# A nanobody against the tRNA-binding domain of phenylalanine--tRNA ligase

This site mixed hydrophobic side chains with acidic and basic ones. The chemical problem was to shield nonpolar surface from water without leaving nearby charges buried and unpaired. The target was the tRNA-binding domain of the phenylalanine--tRNA ligase beta subunit from Dehalococcoides mccartyi.

Target sequence: KDKWPNVYVGQIMEVNRHPNADRLVLVKVDWGQGQETVVTGAPNCKAGDKVVFARTGAVLIDGHNGKEMVLKPAVLRGVESCGMVCSERELGLSDEHEGILILPADAPVGMLAS

Starting nanobody (VHH): EVQLLESGGGLVQPGGSLRLSCAASGRTSSIFAMGWFRQAPGKGREFVATIDVEDGTTYYGDSVKGRFTISRDNSKNTAYLQMNSLRAEDTAVYYCAAISYLRVSLAFFGGFDYWGQGTQVTVSS

Computed backbone of the complex, before any changes:
Amino acid sequence: KDKWPNVYVGQIMEVNRHPNADRLVLVKVDWGQGQETVVTGAPNCKAGDKVVFARTGAVLIDGHNGKEMVLKPAVLRGVESCGMVCSERELGLSDEHEGILILPADAPVGMLAS
Amino acid sequence: EVQLLESGGGLVQPGGSLRLSCAASGRTSSIFAMGWFRQAPGKGREFVATIDVEDGTTYYGDSVKGRFTISRDNSKNTAYLQMNSLRAEDTAVYYCAAISYLRVSLAFFGGFDYWGQGTQVTVSS
């Protein structure tokens, strides 16, 4: 099912501290056709893990109001973020949002997540 | 977990002013930004304003620009909404909201993690 266009299985390649914000990290994600840097405050990002990566342009549904939202690049404390690493909440799987969703190690990078 | 408590709502004459407060408690270190939304009877929830808790960057909805000001006091973990030149169409329940560092990329699109119970603002003669 293609429920979430522009949402892919990705792999975290590296996690670096944000230069201007102690609670944020820079996460480089390989999404199969390239790599993007995402700014996030998620506490559980680790290089090597398989994740759900939403590219810029992804249409997400805000579960509180049902309105569609298009993910756009943002500058967060001086660093551009091009995408989002998703929790179960963004995917509509649960209300869990204490950290990002980690997929099985054999999840195929570049496959549409749905 | 974060809890948000709004105060300062009430009845006011057109052209008048109110100041809303939103106190955050609990895991407040997880908060990236705080903001305000409102919901009038029979309508969907409307974005009002947001403020970055560290650098103070603000954004406003088009319907309130120039009339409403969001600010914060980090020592109290509290955001304020100063509402001036109030009109009948500003009548709504006003909700405080906060977004965590986890979902920071959604802050400008209304993807807030935490919500208060709401405070009623009524603009009537």
């Amino acid at each position: 099912k293609d429920k979430w266009p522009n949402v892919y299985v990705g792999q975290i390649m590296e996690v670096n501290r944000h230069p201007n914000a102690d609670r944020l990290v820079l996460v480089k994600v390989d999404w199969g056709q390239g790599q993007e840097t995402v700014v996030t405050g998620a506490p559980n990002c680790k290089a090597g893990d398989k994740v759900v990566f939403a590219r810029t342009g992804a249409v997400l549904i805000d579960g509180h109001n049902g309105k569609e939202m298009v993910l756009k690049p943002a500058v967060l404390r001086g660093v551009e973020s091009c995408g989002m690493v998703c929790s179960e909440r963004e995917l509509g799987l649960s209300d869990e949002h204490e950290g990002i969703l980690i997929l099985p190690a054999d999840a195929p990078v570049g496959m549409l997540a749905s | 977990e974060v809890q948000l408590l709004e105060s300062g709502g009430g009845l006011v004459q057109p052209g008048g002013s109110l100041r809303l407060s939103c106190a955050a408690s609990g895991r407040t270190s997880s908060i990236f930004a705080m903001g305000w939304f409102r919901q009038a009877p029979g309508k969907g929830r409307e974005f009002v304003a947001t403020i970055d808790v560290e650098d103070g960057t603000t954004y406003y909805g088009d319907s309130v620009k120039g009339r409403f000001t969001i600010s914060r006091d980090n020592s109290k973990n509290t955001a304020y909404l100063q509402m001036n030149s109030l009109r009948a169409e500003d009548t709504a329940v006003y909700y405080c909201a906060a977004i965590s560092y986890l979902r920071v990329s959604l802050a400008f699109f209304g993807g807030f993690d935490y919500w208060g119970q709401g405070t009623q603002v009524t603009v009537s003669s």

All structures and binding effects described here were predicted by computation, and none was measured. Residues are numbered sequentially along each chain, without an antibody numbering scheme. Each trial mutated the best design so far, called the reference, and was compared with it. The first reference was the starting nanobody, which could not be placed reliably on the target.

## Trial 1: A107->F

The CDR3 mutation A107->F increased predicted affinity. The binder now adopted a defined pose, with F107 resting against target L76. A phenyl ring reaches much farther than a methyl group, and it probably supplied a hydrophobic anchor on this target strand. The mutant became the reference.

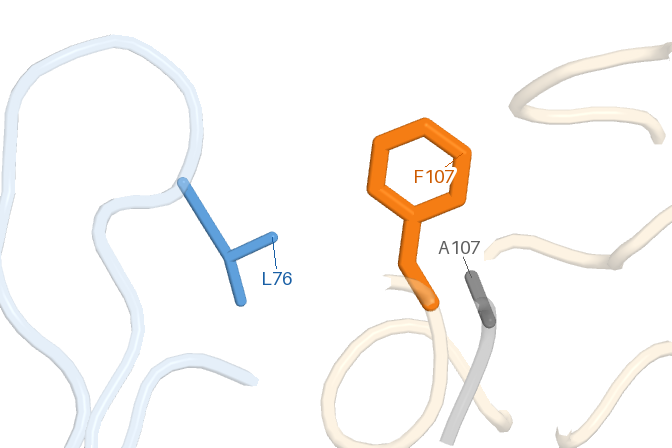
A107->F beside target L76, with the old side chain in gray, the new one in orange and the target's residues in blue. Throughout, dashed lines are the polar contacts of just the one model drawn; the text goes by what most predictions agree on, which may be fewer bonds.

## Trial 2: F108->P

F108->P, at the next CDR3 position, was favored by the calculation and carried forward. F108 had lain against target A74 and L76, whereas proline made no lasting contact, and binder L102 and F109 also lost contacts. In exchange, binder F32 met target L76, and binder D52 and D55 met target R77. Proline restricts the backbone, so the gain may have come from a loop shape that let CDR1 and CDR2 engage.

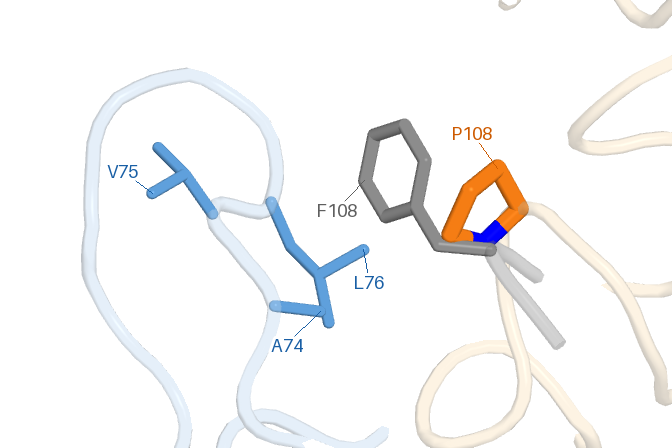
F108->P with target A74, V75 and L76.

## Trial 3: S29->A and D113->S

Combining S29->A in CDR1 with D113->S in CDR3 left predicted affinity about the same, and neither was kept. Position 29 retained its hydrogen bond to target R23, which ran through the binder backbone. S113 gave up the salt bridge to target R89 and only grazed R89 and H97. The contacts did not explain why that loss carried no apparent cost.

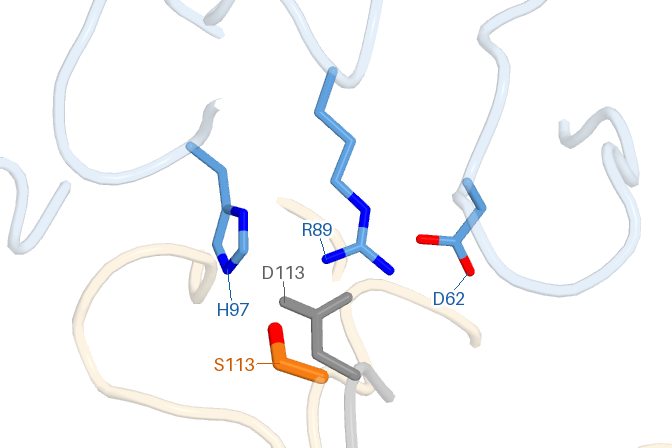
D113->S with target D62, R89 and H97.

## Trial 4: S105->G

With S105->G in CDR3, predicted affinity decreased. Serine had touched target M84 and hydrogen-bonded to the backbone of target V39, while glycine scarcely reached either. Binder R103 and G111 also lost their links to target D62. Removing the side chain probably left a gap and made the loop more flexible. Serine was retained.

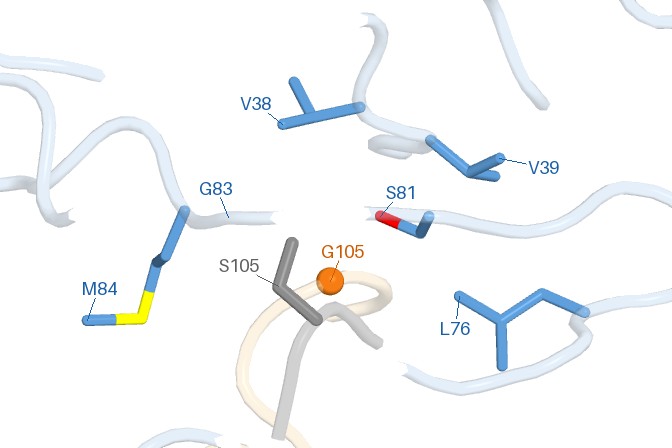
S105->G among target residues including V39, L76 and M84.

## Trial 5: R103->N and L106->F

The CDR3 pair R103->N and L106->F increased predicted affinity, and both entered the reference. R103 had formed salt bridges with target D62 and E90 but sat near the positive target R89. The neutral asparagine hardly engaged any of them.

L106 had contacted target M69 and M84, and F106 extended that coverage to L60, I61, D62 and L71. Better filling of this largely hydrophobic patch, relief of charge repulsion, or both could explain the gain. It came despite some losses, including the hydrogen bond from binder S105 to target V39.

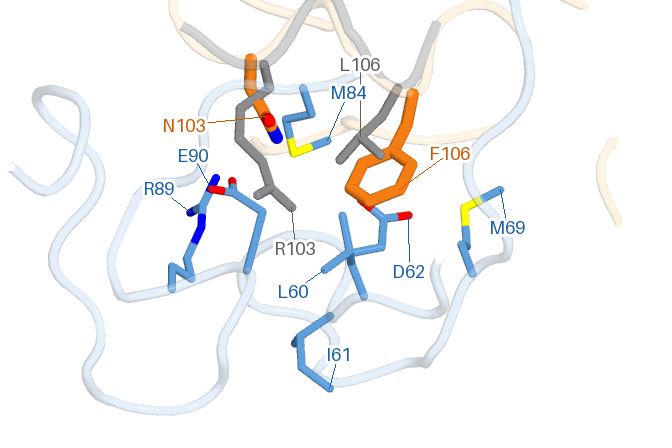
R103->N and L106->F with target L60, I61, D62, M69, M84, R89 and E90.

## Trial 6: F106->Y and F112->M

F106->Y and F112->M, both in CDR3, were strongly disfavored as a pair and discarded. Y106 kept target M69 and M84 and hydrogen-bonded to E90, but left L60, I61, D62 and L71. M112 gained a backbone hydrogen bond to target H64, while binder D113 lost its salt bridge. The tyrosine hydroxyl may have drawn the ring off its hydrophobic patch, although the two mutations were not separated.

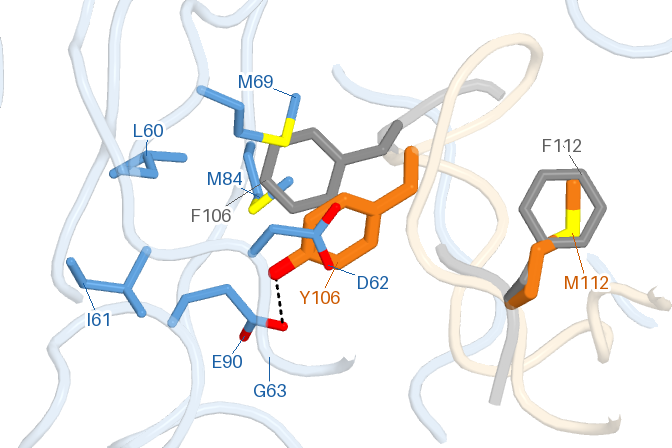
F106->Y and F112->M with target residues including L60, I61, M69, M84 and E90.

## Trial 7: F106->L and F112->L

Making F106->L and F112->L together decreased predicted affinity sharply, so the reference stood. Leucine at 106 again reached only target M69 and M84. Position 112 was marginal to the interface with either side chain, though neighboring G111 lost its backbone hydrogen bond to target D62. Reduced coverage at 106 was a plausible cause, but an effect of L112 on the loop could not be excluded.

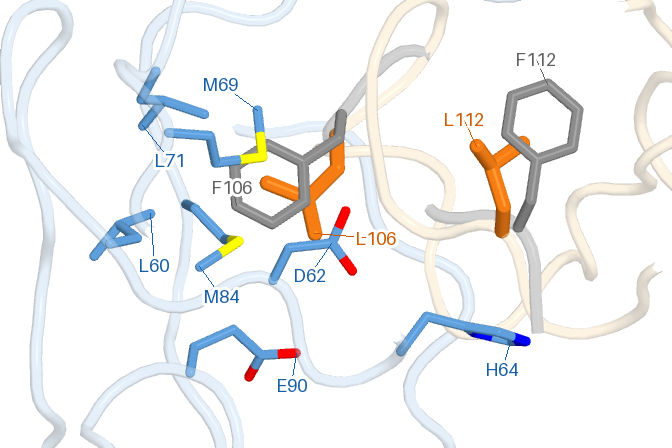
F106->L and F112->L with target residues including L60, D62, H64, M69, L71 and M84.

## Trial 8: F32->N and N103->M

F32->N in CDR1, paired with N103->M in CDR3, was heavily disfavored by the calculation. No reliable binding geometry emerged, and both were dropped. In the reference, F32 lay against target L76 and R77 and made a backbone hydrogen bond to R77, while N103 had little contact. Losing the ring or placing methionine among charged residues could each have contributed.

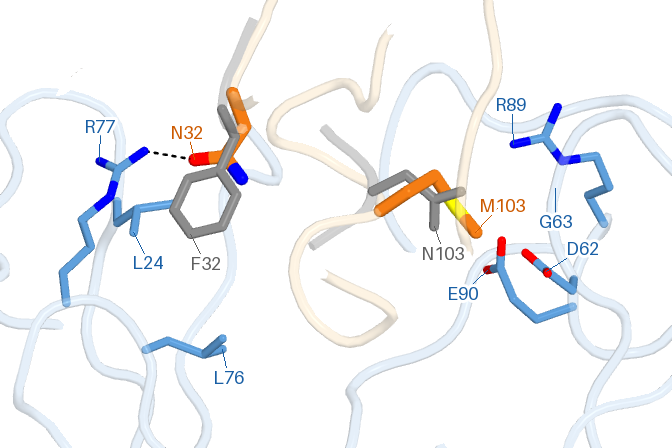
F32->N and N103->M with target residues including D62, L76, R77, R89 and E90.

## Trial 9: F32->W

The single mutation F32->W produced a large decrease in predicted affinity and was not kept. Tryptophan still contacted target L76 and R77 and added L24, but the backbone hydrogen bond to R77 disappeared. Binder D52 and Y101 also stopped pressing against R77. The larger ring seemed to disturb the arrangement around this arginine.

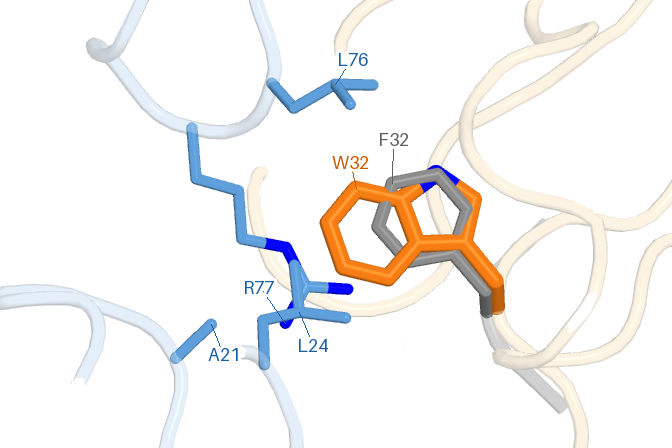
F32->W with target A21, L24, L76 and R77.

## Trial 10: V104->Y

V104->Y in CDR3 was strongly disfavored, and valine stayed. V104 had nestled against target L24 and L76, whereas the tyrosine variant could not be positioned with confidence. A space suited to a short, branched side chain probably could not accept a long aromatic one.

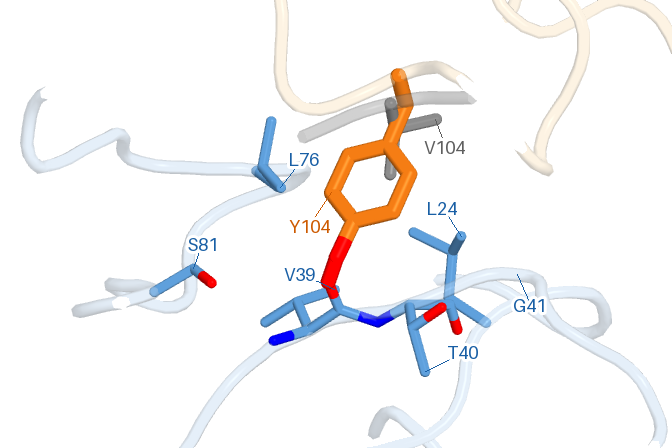
V104->Y with target L24, V39, T40, G41, L76 and S81.

## Trial 11: V104->F

After V104->F, predicted affinity decreased steeply, and the reference was unchanged. Again there was no dependable model of the complex. Phenylalanine lacks the tyrosine hydroxyl, so the shared result pointed to ring size or shape more than to polarity.

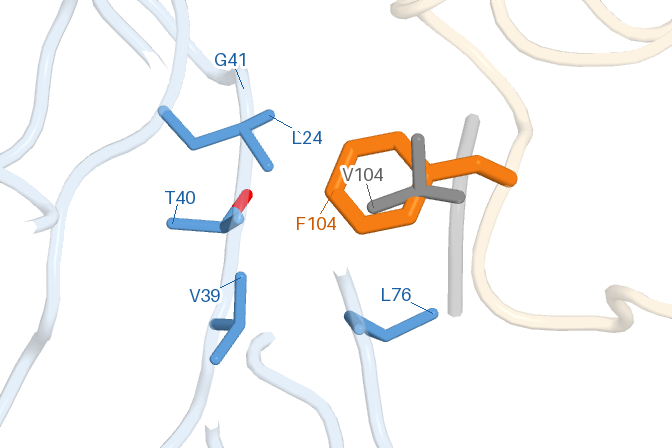
V104->F with target L24, V39, T40, G41 and L76.

## Trial 12: Y101->F

Y101->F in CDR3 made little difference to predicted affinity and was not adopted. The ring stayed against target R23 and L24 but lost its contact with target R77, including the hydrogen bond. The hydroxyl therefore appeared dispensable, perhaps because bonding to arginine offered little advantage over bonding to water.

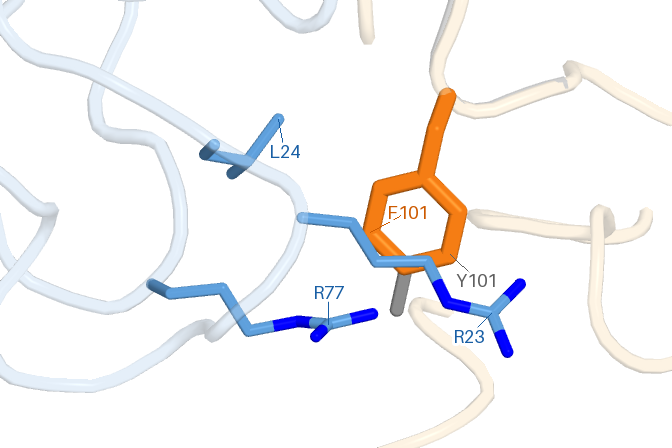
Y101->F with target R23, L24 and R77.

## Trial 13: D52->N

The CDR2 mutation D52->N greatly decreased predicted affinity. Aspartate had formed a salt bridge with target R77, which the similarly sized but neutral asparagine only brushed. Binder F32 and Y101 lost their hydrogen bonds to R77 as well, and a new salt bridge from binder D55 did not compensate. A negative charge specifically at 52 probably held the arginine in place for its other partners. D52 was retained.

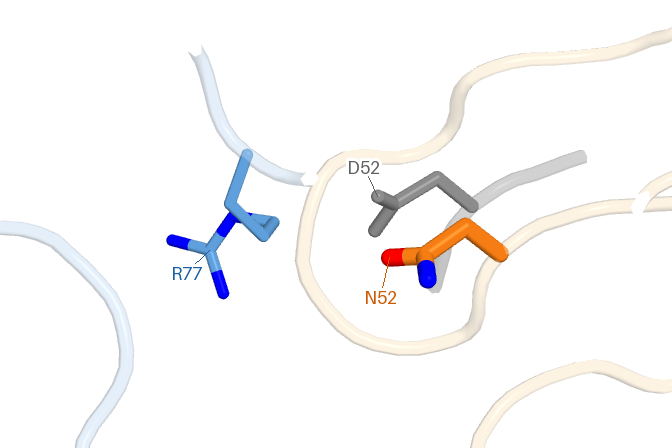
D52->N beside target R77.

## Trial 14: S105->A

S105->A was neither favored nor disfavored by the calculation, and serine remained. Both side chains contacted target M84, and the serine hydrogen bond to target V39 was already absent from this reference. Together with the earlier glycine result, this suggested that a small side chain was useful here but needed no hydroxyl.

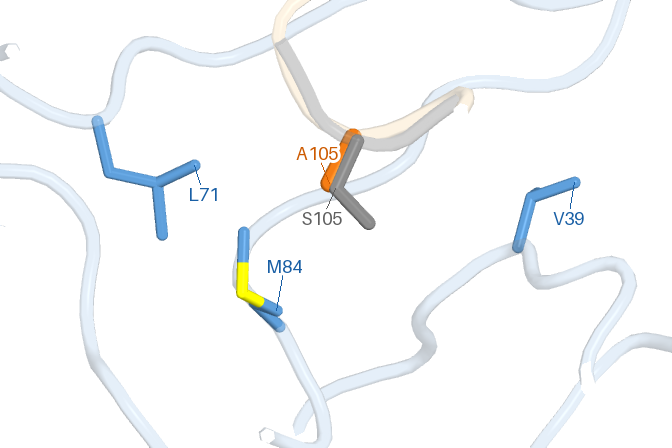
S105->A with target V39, L71 and M84.

## Trial 15: D113->S

Made alone, D113->S decreased predicted affinity and was set aside. The salt bridge to target R89 gave way to a faint contact with target H64, so the missing charge pair was a likely cause. The same mutation had shown no net cost in trial 3, but there it accompanied S29->A in a binder with R103 and L106. The value of the bridge apparently depended on context.

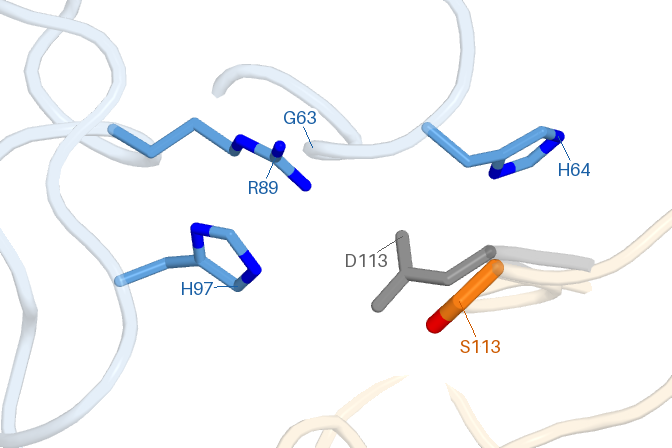
D113->S with target G63, H64, R89 and H97.

## Trial 16: F32->A

F32->A was disfavored by the calculation, so phenylalanine stayed. Alanine preserved the backbone hydrogen bond to target R77 but lost the ring's contacts with L76 and R77. Binder F106 also slipped away from target I61 and L71. The penalty was smaller than with tryptophan, suggesting that underfilling this space was less disruptive than crowding it.

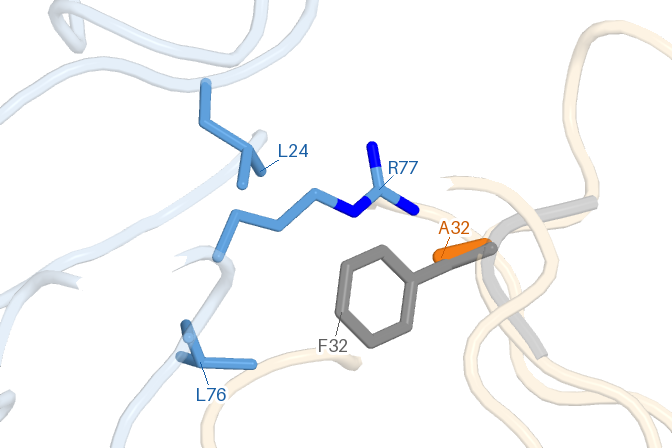
F32->A with target L24, L76 and R77.

## Trial 17: V104->M

With V104->M, predicted affinity decreased by a wide margin, and the mutation was dropped. Methionine kept target L24 and L76 and added V39 and T40, while binder F106 lost target I61. These contacts alone did not account for so large a penalty. As with the aromatic replacements, extra bulk may have strained the fit of CDR3.

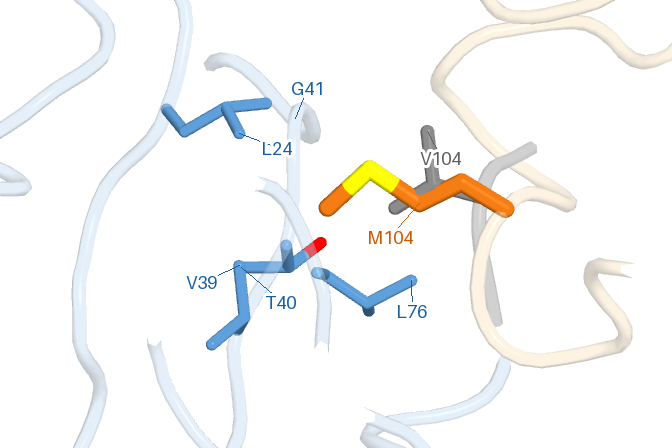
V104->M with target L24, V39, T40, G41 and L76.

## Trial 18: D52->K

The charge reversal D52->K was strongly disfavored and was not carried forward. The binder no longer had a well-defined position on the target. Lysine removed the acidic partner of target R77 and presumably repelled the arginine, consistent with the need for negative charge inferred from D52->N.

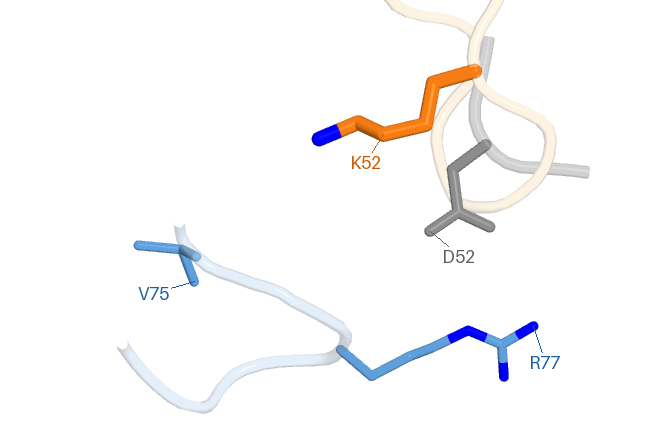
D52->K with target V75 and R77.

## Trial 19: S29->R

S29->R in CDR1 left predicted affinity essentially unchanged, and the reference stood. The backbone hydrogen bond to target R23 persisted, although the mutation brought two positive charges close together. An interaction made through the main chain would explain why the side chain mattered so little.

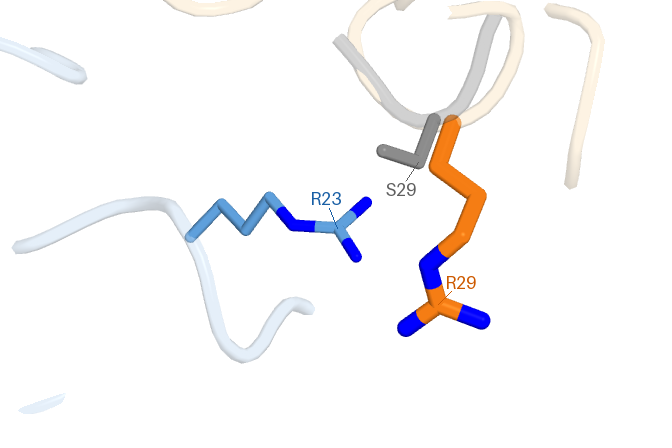
S29->R beside target R23.

## The final design

The best design was the reference established in trial 5, carrying R103->N, L106->F, A107->F and F108->P. Its predicted affinity was far higher than that of the starting nanobody, though confidence in the modelled interface was only moderate.

Final sequence: EVQLLESGGGLVQPGGSLRLSCAASGRTSSIFAMGWFRQAPGKGREFVATIDVEDGTTYYGDSVKGRFTISRDNSKNTAYLQMNSLRAEDTAVYYCAAISYLNVSFFPFGGFDYWGQGTQVTVSS

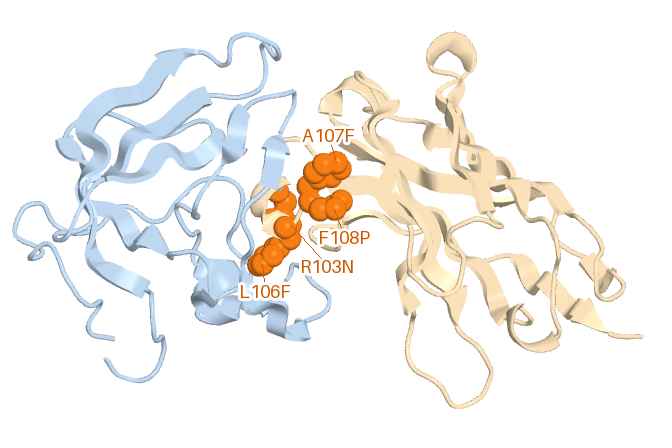
The final complex, with the target in pale blue, the binder in pale orange and the side chains that differ from the start as orange spheres.

## What this target wants from a binder

The predictions favored hydrophobic CDR3 side chains of closely matched size: a compact valine at 104 against target L24 and L76, phenylalanine at 107 on L76, and phenylalanine at 106 across target L60, I61, M69, L71 and M84. Support for F106, as for the neutral N103, came only from paired mutations. Serine or alanine suited 105, and proline at 108 helped without a lasting contact of its own.

Around target R77, the calculation favored aspartate at binder position 52 and phenylalanine at 32. Either tyrosine or phenylalanine served at 101, against target R23 and L24. Binder D113 was preferred opposite target R89 in the final background, while position 29 tolerated the replacements tried.

The changes to avoid, by these predictions, were neutralizing or reversing the charge at 52, enlarging 104, placing glycine at 105, and using alanine or tryptophan at 32. Added contacts were a poor guide by themselves, since W32 and M104 each reached more of the target yet sharply decreased predicted affinity.